Side-chain swaps in a nanobody against an HxlR-type helix-turn-helix protein

The target was a bacterial protein containing an HxlR-type helix-turn-helix domain. The site studied spanned helices, neighbouring strands and a proline-rich loop.

Target sequence: MENVNEEILLKCPIEKTMSVIGGKWTFLILRDLFYGPKRFAELERRLSGISPRTLSLRLKELEQENIIKRTIYSTMPPHVEYSLTKKGETLRPIFDAMKDWGNEWKILDE

Starting nanobody: QVQLQESGGGLVQAGGSLRLSCAASGSIFDFGYMGWYRQAPGKQREFVAISDDGRTIYAGSVKGRFTISRDNAKNTVYLQMNSLEPEDTAVYYCNVLEYNIVYWGQGTQVTVSA

Folding the sequences together gives this model.
Amino acid sequence: MENVNEEILLKCPIEKTMSVIGGKWTFLILRDLFYGPKRFAELERRLSGISPRTLSLRLKELEQENIIKRTIYSTMPPHVEYSLTKKGETLRPIFDAMKDWGNEWKILDE
Amino acid sequence: QVQLQESGGGLVQAGGSLRLSCAASGSIFDFGYMGWYRQAPGKQREFVAISDDGRTIYAGSVKGRFTISRDNAKNTVYLQMNSLEPEDTAVYYCNVLEYNIVYWGQGTQVTVSA
Repeated sequence: MENVNEEILLKCPIEKTMSVIGGKWTFLILRDLFYGPKRFAELERRLSGISPRTLSLRLKELEQENIIKRTIYSTMPPHVEYSLTKKGETLRPIFDAMKDWGNEWKILDE
Repeated sequence: QVQLQESGGGLVQAGGSLRLSCAASGSIFDFGYMGWYRQAPGKQREFVAISDDGRTIYAGSVKGRFTISRDNAKNTVYLQMNSLEPEDTAVYYCNVLEYNIVYWGQGTQVTVSA
């Protein structure tokens, strides 16, 4: 709750971050990639209920933001893996904090 | 399903050029991966060139001589093959990757005579 005319308030950093990593599927994709590179089929299998089209769109959005990279292997047959970039790895403390909070907080029903 | 149709193969003298085309049809979601592989008689199918979202990768044996390009509006990938040598003789296959599935064309024969 600082000066309203400051550049930081006009470009809210938290809102900017959420525009990149916000959304259920995006968080879950990133969570899984912190455990190492994954193939498309592996991500699809781990993210129950996601369609291949939705997964592809989310991966492309993350790639466009330079959060993940898509590595092509010229094997026979060819395949691809997705992994975090250096920029993507910097999100780890944020995800660790969210995990810690989720583990400590519960809403108890009577 | 994805369907692939290659064209442009044929017989050419060493030092000559050919341009291969491969048109993809069916339910292709994006313009990600399209590529070329080849198989010479008695050998395994091997990597030639890949175009993936603006990035290109070439096998060492063809780098500088072959150029992959695409027309995304037509879902078509091309392989411009210059300075052809007899060792380039093979059946050339295009392929696409849709999500986790690789689709292959039927192949087009390229024969380079000495």

All structures and binding effects described here were computed, and none was measured. Numbering runs sequentially along each chain, without an antibody scheme. Swapped residues belong to the binder, and the residues they touch belong to the target. Each variant was compared with the parent sequence, meaning the best design up to that point.

The first variant had leucine in place of Tyr33 (CDR1), which lay against Ile72 and Pro78, and glycine in place of Tyr99 (CDR3), which met Phe40, Pro52, Arg53 and Ser56. Following these swaps, predicted binding was enhanced, and both were kept. Leu33 retained Ile72, while Gly99 only grazed Phe40. Fewer contacts at these positions do not explain a gain, though removing bulk may have eased crowding.

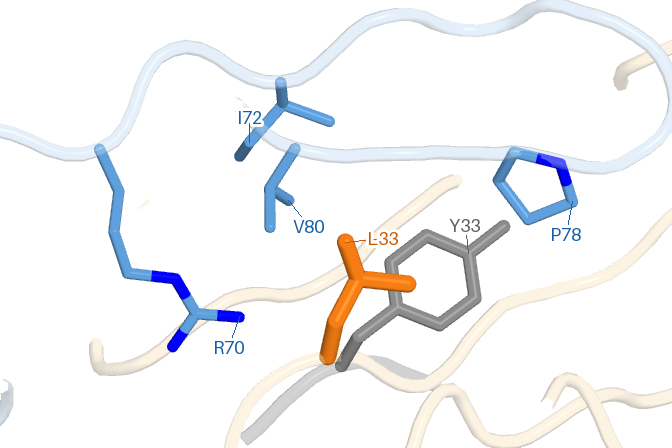
Leucine in place of Tyr33 near Arg70, Ile72, Pro78 and Val80, with the old side chain gray, the new one orange and target residues blue. Throughout, dashed lines are the polar contacts of just the one model drawn; the text follows the consensus of the predictions, so the two can differ.

Next came glycine in place of Arg55 (CDR2), which paired with Glu63 and hydrogen-bonded to the Arg70 backbone, and aspartate in place of Asn100 (CDR3), which touched Ala41. Predicted affinity was about level, so the parent sequence stayed. Gly55 lost contact, while Asp100 formed a salt bridge with Arg39 and a hydrogen bond to the Ala41 backbone. The effects may have cancelled.

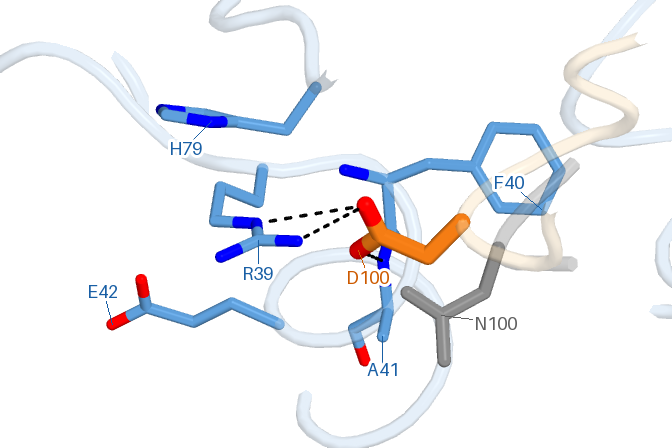
Aspartate in place of Asn100, with target Arg39, Phe40 and Ala41.

Another variant carried histidine in place of Phe29 (CDR1), which rested on Pro52, Arg53 and Ser56, and serine in place of Asn95 (CDR3), which brushed Pro78. The bottom line was poorer predicted binding. Ser95 still brushed Pro78, but His29 kept only Arg53, suggesting that a smaller, more polar ring covered this helix less well.

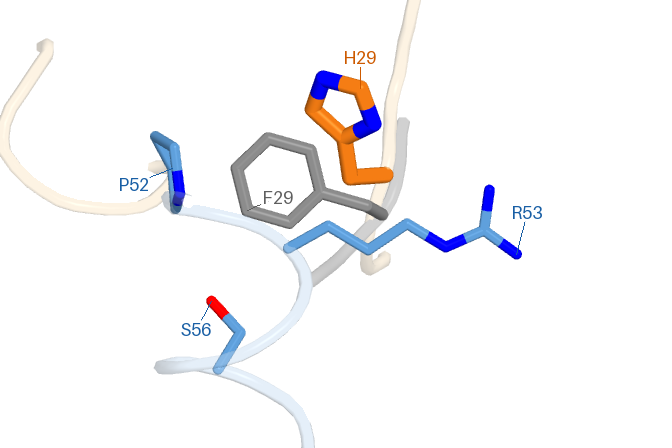
Histidine in place of Phe29, with target Pro52, Arg53 and Ser56.

Isoleucine in place of Asp52 (CDR2), the salt-bridge partner of Arg70, was combined with glycine in place of Leu97 (CDR3), which contacted His79 and Val80. Predicted recognition was far poorer than in the parent sequence. No reliable binding arrangement emerged, perhaps because a charge pair and a nonpolar support vanished together.

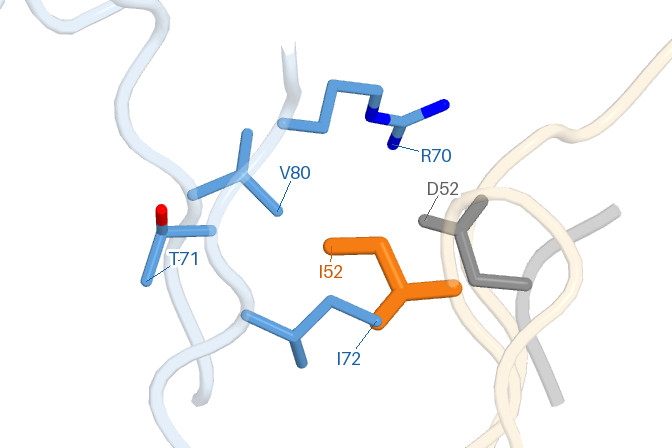
Isoleucine in place of Asp52, overlaid on the parent's pose, with target Arg70, Ile72 and Val80.

Valine in place of Gly32 (CDR1), which grazed Arg70, came with asparagine in place of Val102 (CDR3), which lay on Pro77 and Pro78. When these were introduced, the modelled complex was tighter, and this became the parent sequence. Val32 made no lasting contact. Asn102 kept both prolines and hydrogen-bonded to the Pro78 backbone, which valine's side chain cannot do. The binder's Ser27 also gained a bond to target Arg53, so several changes could have contributed.

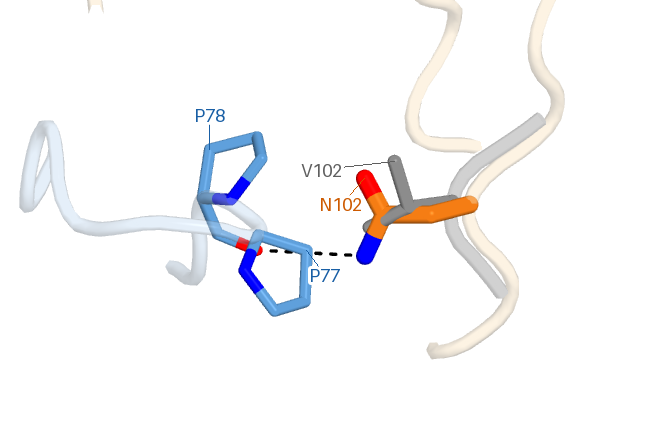
Asparagine in place of Val102, with target Pro77 and Pro78.

Threonine in place of Gly54 (CDR2), which had no regular target contact, accompanied aspartate in place of Asn100, still beside Ala41. With these, the binder was expected to bind about as tightly, and neither was kept. Thr54 stayed clear of the target and Asp100 again paired with Arg39. An added salt bridge evidently did not guarantee a gain, possibly because charged groups must shed water to pair.

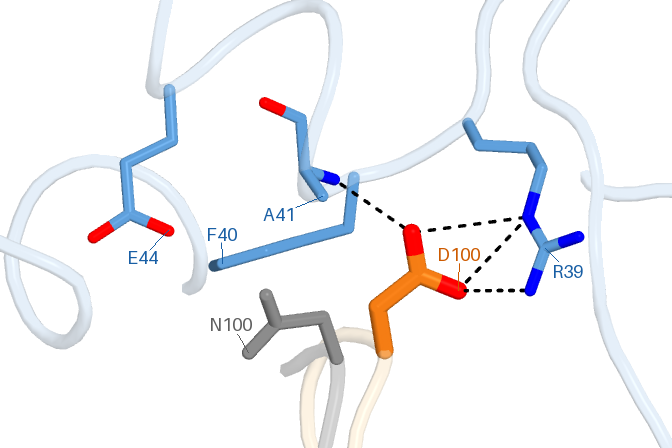
Aspartate in place of Asn100, with target Arg39, Phe40, Ala41 and Glu44.

The next variant had aspartate in place of Phe29, on the Pro52 helix, and serine in place of Arg55, which engaged Glu63, Arg70 and Ile72. Following these swaps, predicted binding was reduced. Asp29 only skimmed Arg53 and Ser56, and Ser55 lost contact. A negative charge near Arg53 apparently could not make up for the missing ring and arginine.

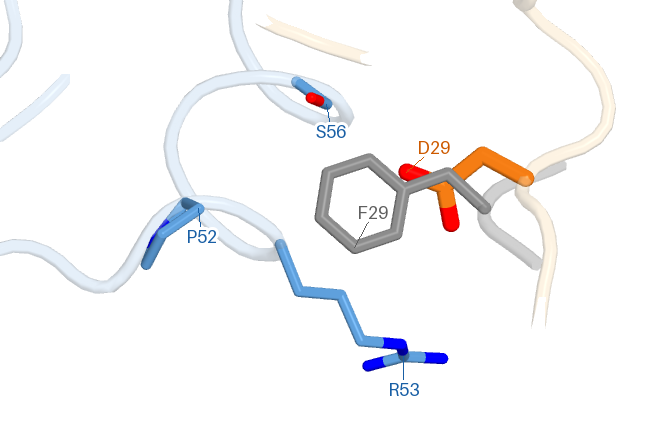
Aspartate in place of Phe29, with target Pro52, Arg53 and Ser56.

Glycine in place of Arg55, the partner of Glu63, was then paired with methionine in place of Gly99, which grazed Phe40. The variant showed a predicted loss of affinity. Gly55 made no steady contact. Met99 reached the same four residues as the original tyrosine, but the binder's Phe29 lost target Pro52, hinting that the two side chains competed for space.

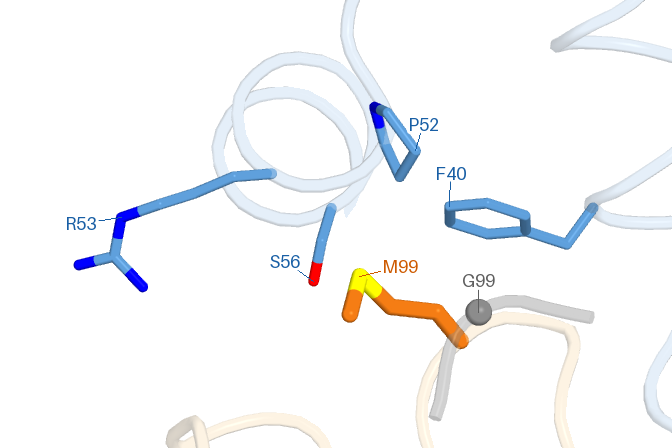
Methionine in place of Gly99, with target Phe40, Pro52, Arg53 and Ser56.

Then came glycine in place of Ile28 (CDR1), which brushed Arg53, and proline in place of Asn95, now resting on Pro78. The bottom line was much poorer predicted binding. Both positions kept their contacts, but the binder's Ser27, Phe31 and Leu33 each lost one. Glycine loosens a backbone and proline restricts it, so altered loop shapes were a plausible cause.

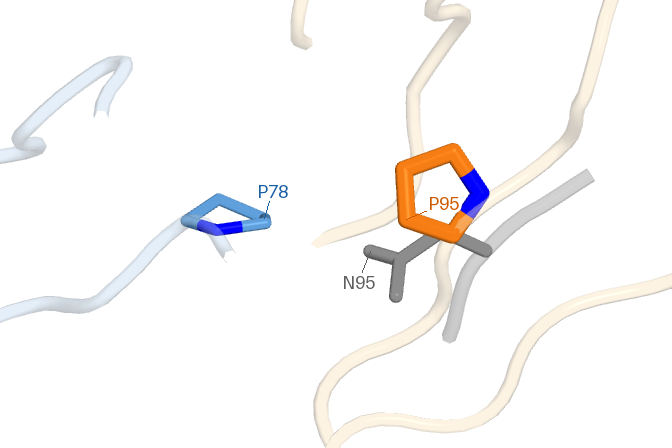
Proline in place of Asn95, with target Pro78.

Threonine in place of Ile50 (CDR2), which lay on Ile72 and Ser74, was tried with arginine in place of Asp52, the partner of Arg70. Recognition was predicted to be far poorer, and no trustworthy pose was found. Arginine would put a positive charge beside Arg70, while threonine offers Ile72 less nonpolar surface. Either could have mattered.

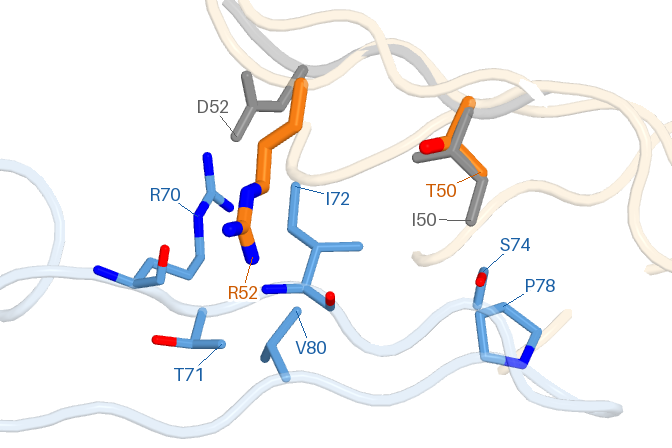
Arginine in place of Asp52 and threonine in place of Ile50, overlaid on the parent's pose, with target Arg70, Ile72 and Ser74.

Another variant had tryptophan in place of Ile28 and valine in place of Gly99, positions that lightly touched Arg53 and Phe40 respectively. When these were introduced, the modelled complex was weaker. Trp28 gained nothing, and Val99 settled against Phe40. The binder's Asp52 lost its salt bridge to target Arg70, so the added bulk may have shifted the fit.

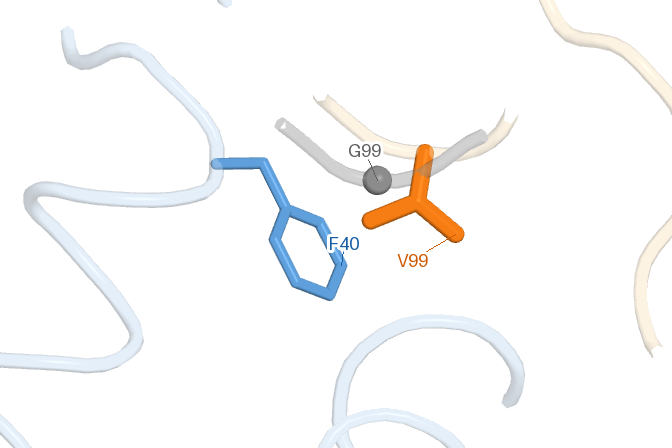
Valine in place of Gly99, with target Phe40.

Isoleucine in place of Asn95, against Pro78, came with phenylalanine in place of Asn100, against Ala41. With these, the binder was expected to bind less tightly. Both contacts survived and Phe100 added Phe40, but the binder's Asn102 lost its bond to the target's Pro78 backbone. The extra nonpolar surface may have disturbed CDR3.

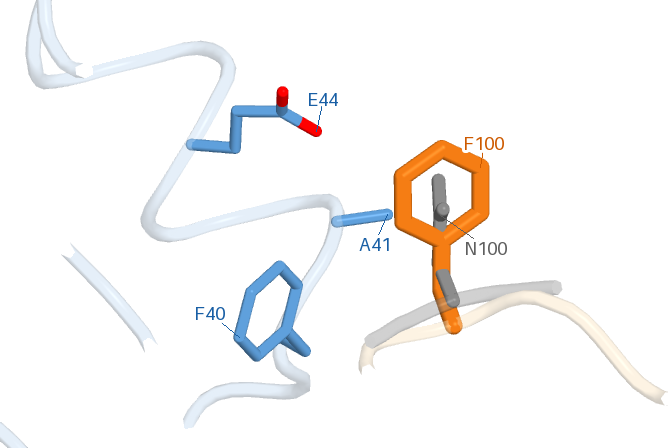
Phenylalanine in place of Asn100, with target Phe40, Ala41 and Glu44.

Next were isoleucine in place of Phe31 (CDR1), which leaned on Lys60, and lysine in place of Ile57 (CDR2), which leaned on Ile72. Following these swaps, predicted binding was reduced. Ile31 lost contact, while Lys57 touched Ser74 and hydrogen-bonded to the Ile72 backbone. That bond probably did not repay the two lost packing contacts.

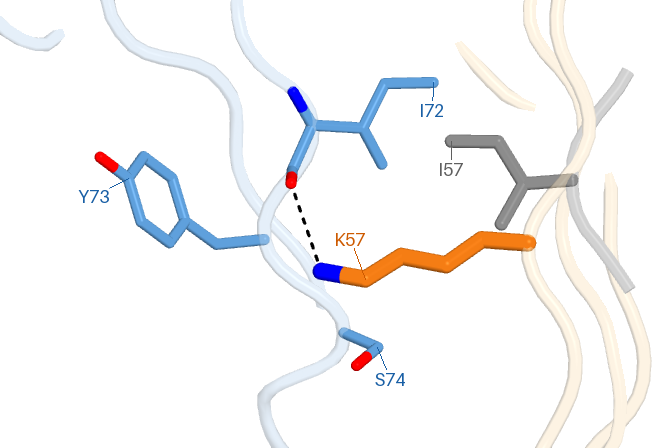
Lysine in place of Ile57, with target Ile72, Tyr73 and Ser74.

Lysine in place of Ile57, beside Ile72, was also tried with leucine in place of Asn102, which bonded to the Pro78 backbone. The predicted loss of affinity was large. Lys57 again bonded to the Ile72 backbone, and Leu102 covered both prolines without a hydrogen bond. This was consistent with a preference for asparagine at 102, though the lysine could share the blame.

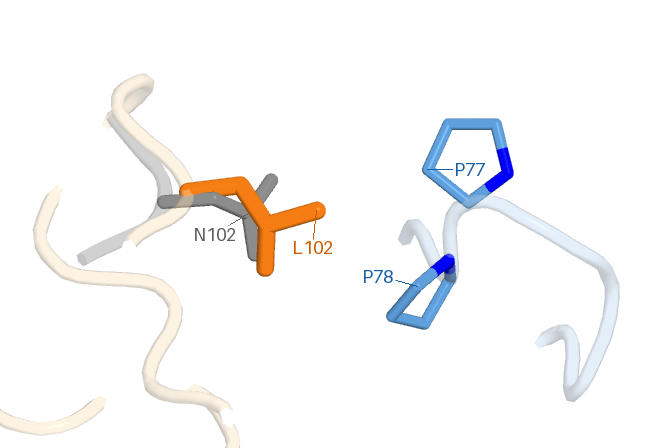
Leucine in place of Asn102, with target Pro77 and Pro78.

Tryptophan in place of Phe31, which touched only Lys60, was combined with aspartate in place of Asn100, which touched only Ala41. The bottom line was improved predicted binding, and both entered the parent sequence. Trp31 spread across Leu59, Lys60, Glu63, Arg70 and Tyr82. Asp100 paired with Arg39 and bonded to the Phe40 and Ala41 backbone. Since Asp100 had twice appeared without a net gain, the broad tryptophan ring was the likelier contributor, although it was never tested alone.

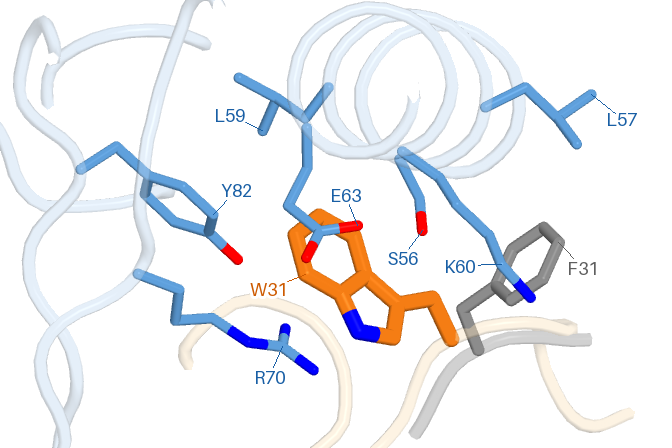
Tryptophan in place of Phe31, with target Leu59, Lys60, Glu63, Arg70 and Tyr82.

Glycine in place of Phe29, on the Pro52 helix, then accompanied tyrosine in place of Asp100, the partner of Arg39. Predicted recognition was far poorer than in the parent sequence. Gly29 scarcely reached Arg53, and Tyr100 lay on Phe40 and Ala41 without the salt bridge or backbone bonds. Two anchors had probably been lost at once.

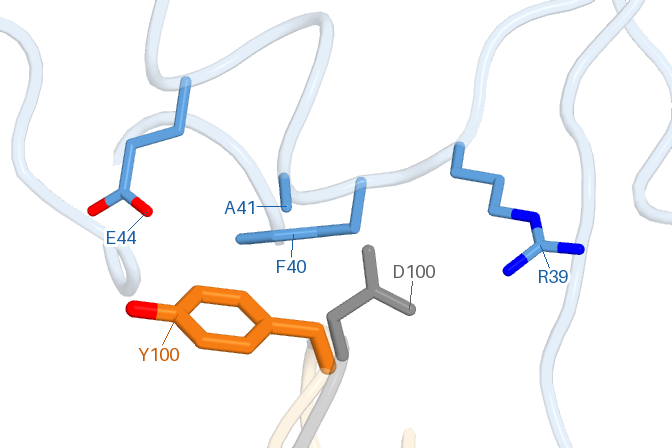
Tyrosine in place of Asp100, with target Arg39, Phe40 and Ala41.

Tryptophan in place of Phe29, which covered Pro52, Arg53 and Ser56, came with aspartate in place of Leu33, now against Arg70, Ile72 and Val80. When these were introduced, the modelled complex was much weaker. Trp29 traded Arg53 for Phe40, and Asp33 paired with Arg70 but lost Val80. Burying a charge beside nonpolar residues may have been costly, as may the larger ring.

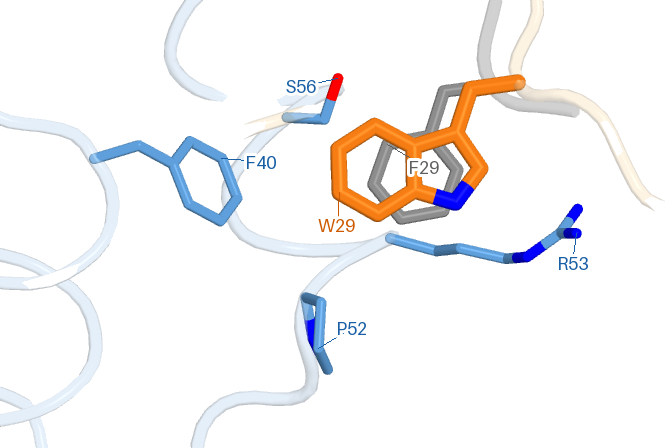
Tryptophan in place of Phe29, with target Phe40, Pro52, Arg53 and Ser56.

Tryptophan in place of Phe29, on that same helix, was also paired with leucine in place of Asp100, which held Arg39. With these, the binder was expected to bind far less tightly. Trp29 kept the old contacts and added Phe40, but the binder's Ser27 lost its bond to target Arg53. Leu100 gave up the salt bridge and backbone bonds. More packing apparently did not replace these polar links.

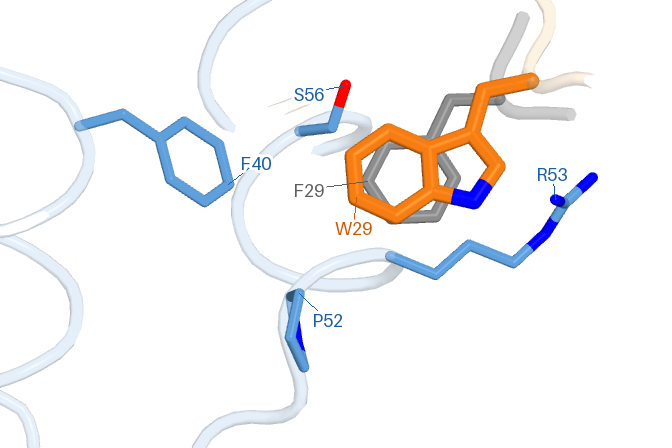
Tryptophan in place of Phe29, with target Phe40, Pro52, Arg53 and Ser56.

The best design overall carried Trp31, Val32, Leu33, Gly99, Asp100 and Asn102. It was predicted to bind far better than the start, with a confidently modelled interface.

Final nanobody: QVQLQESGGGLVQAGGSLRLSCAASGSIFDWVLMGWYRQAPGKQREFVAISDDGRTIYAGSVKGRFTISRDNAKNTVYLQMNSLEPEDTAVYYCNVLEGDINYWGQGTQVTVSA

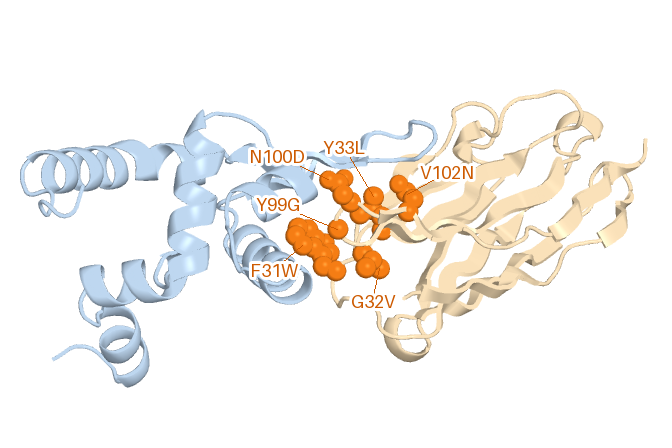
The whole final complex, with the target pale blue, the binder pale orange and the side chains that differ from the start as orange spheres.

Although swaps always came in pairs, the predictions favored a consistent pattern. On the target's helices, they favored phenylalanine at binder position 29 against Pro52, Arg53 and Ser56, and tryptophan at 31 reaching from Leu59 to Tyr82. Over target Ile72 and Val80 they favored the binder's aliphatic Leu33, Ile50, Ile57 and Leu97. The unchanged framework residues Tyr37, Arg45, Phe47 and Trp104 cradled the target loop from Ser74 to Pro78.

The favored polar groups had specific partners: binder Asp52 with target Arg70, Asp100 with Arg39 and the nearby backbone, and Asn102 with the Pro78 backbone. The predictions leaned against replacing Phe29 or Asp52, refilling position 99, changing Asn95, adding charge at 33 or 57, and making 100 or 102 nonpolar. Extra contacts alone did not reliably improve predicted binding.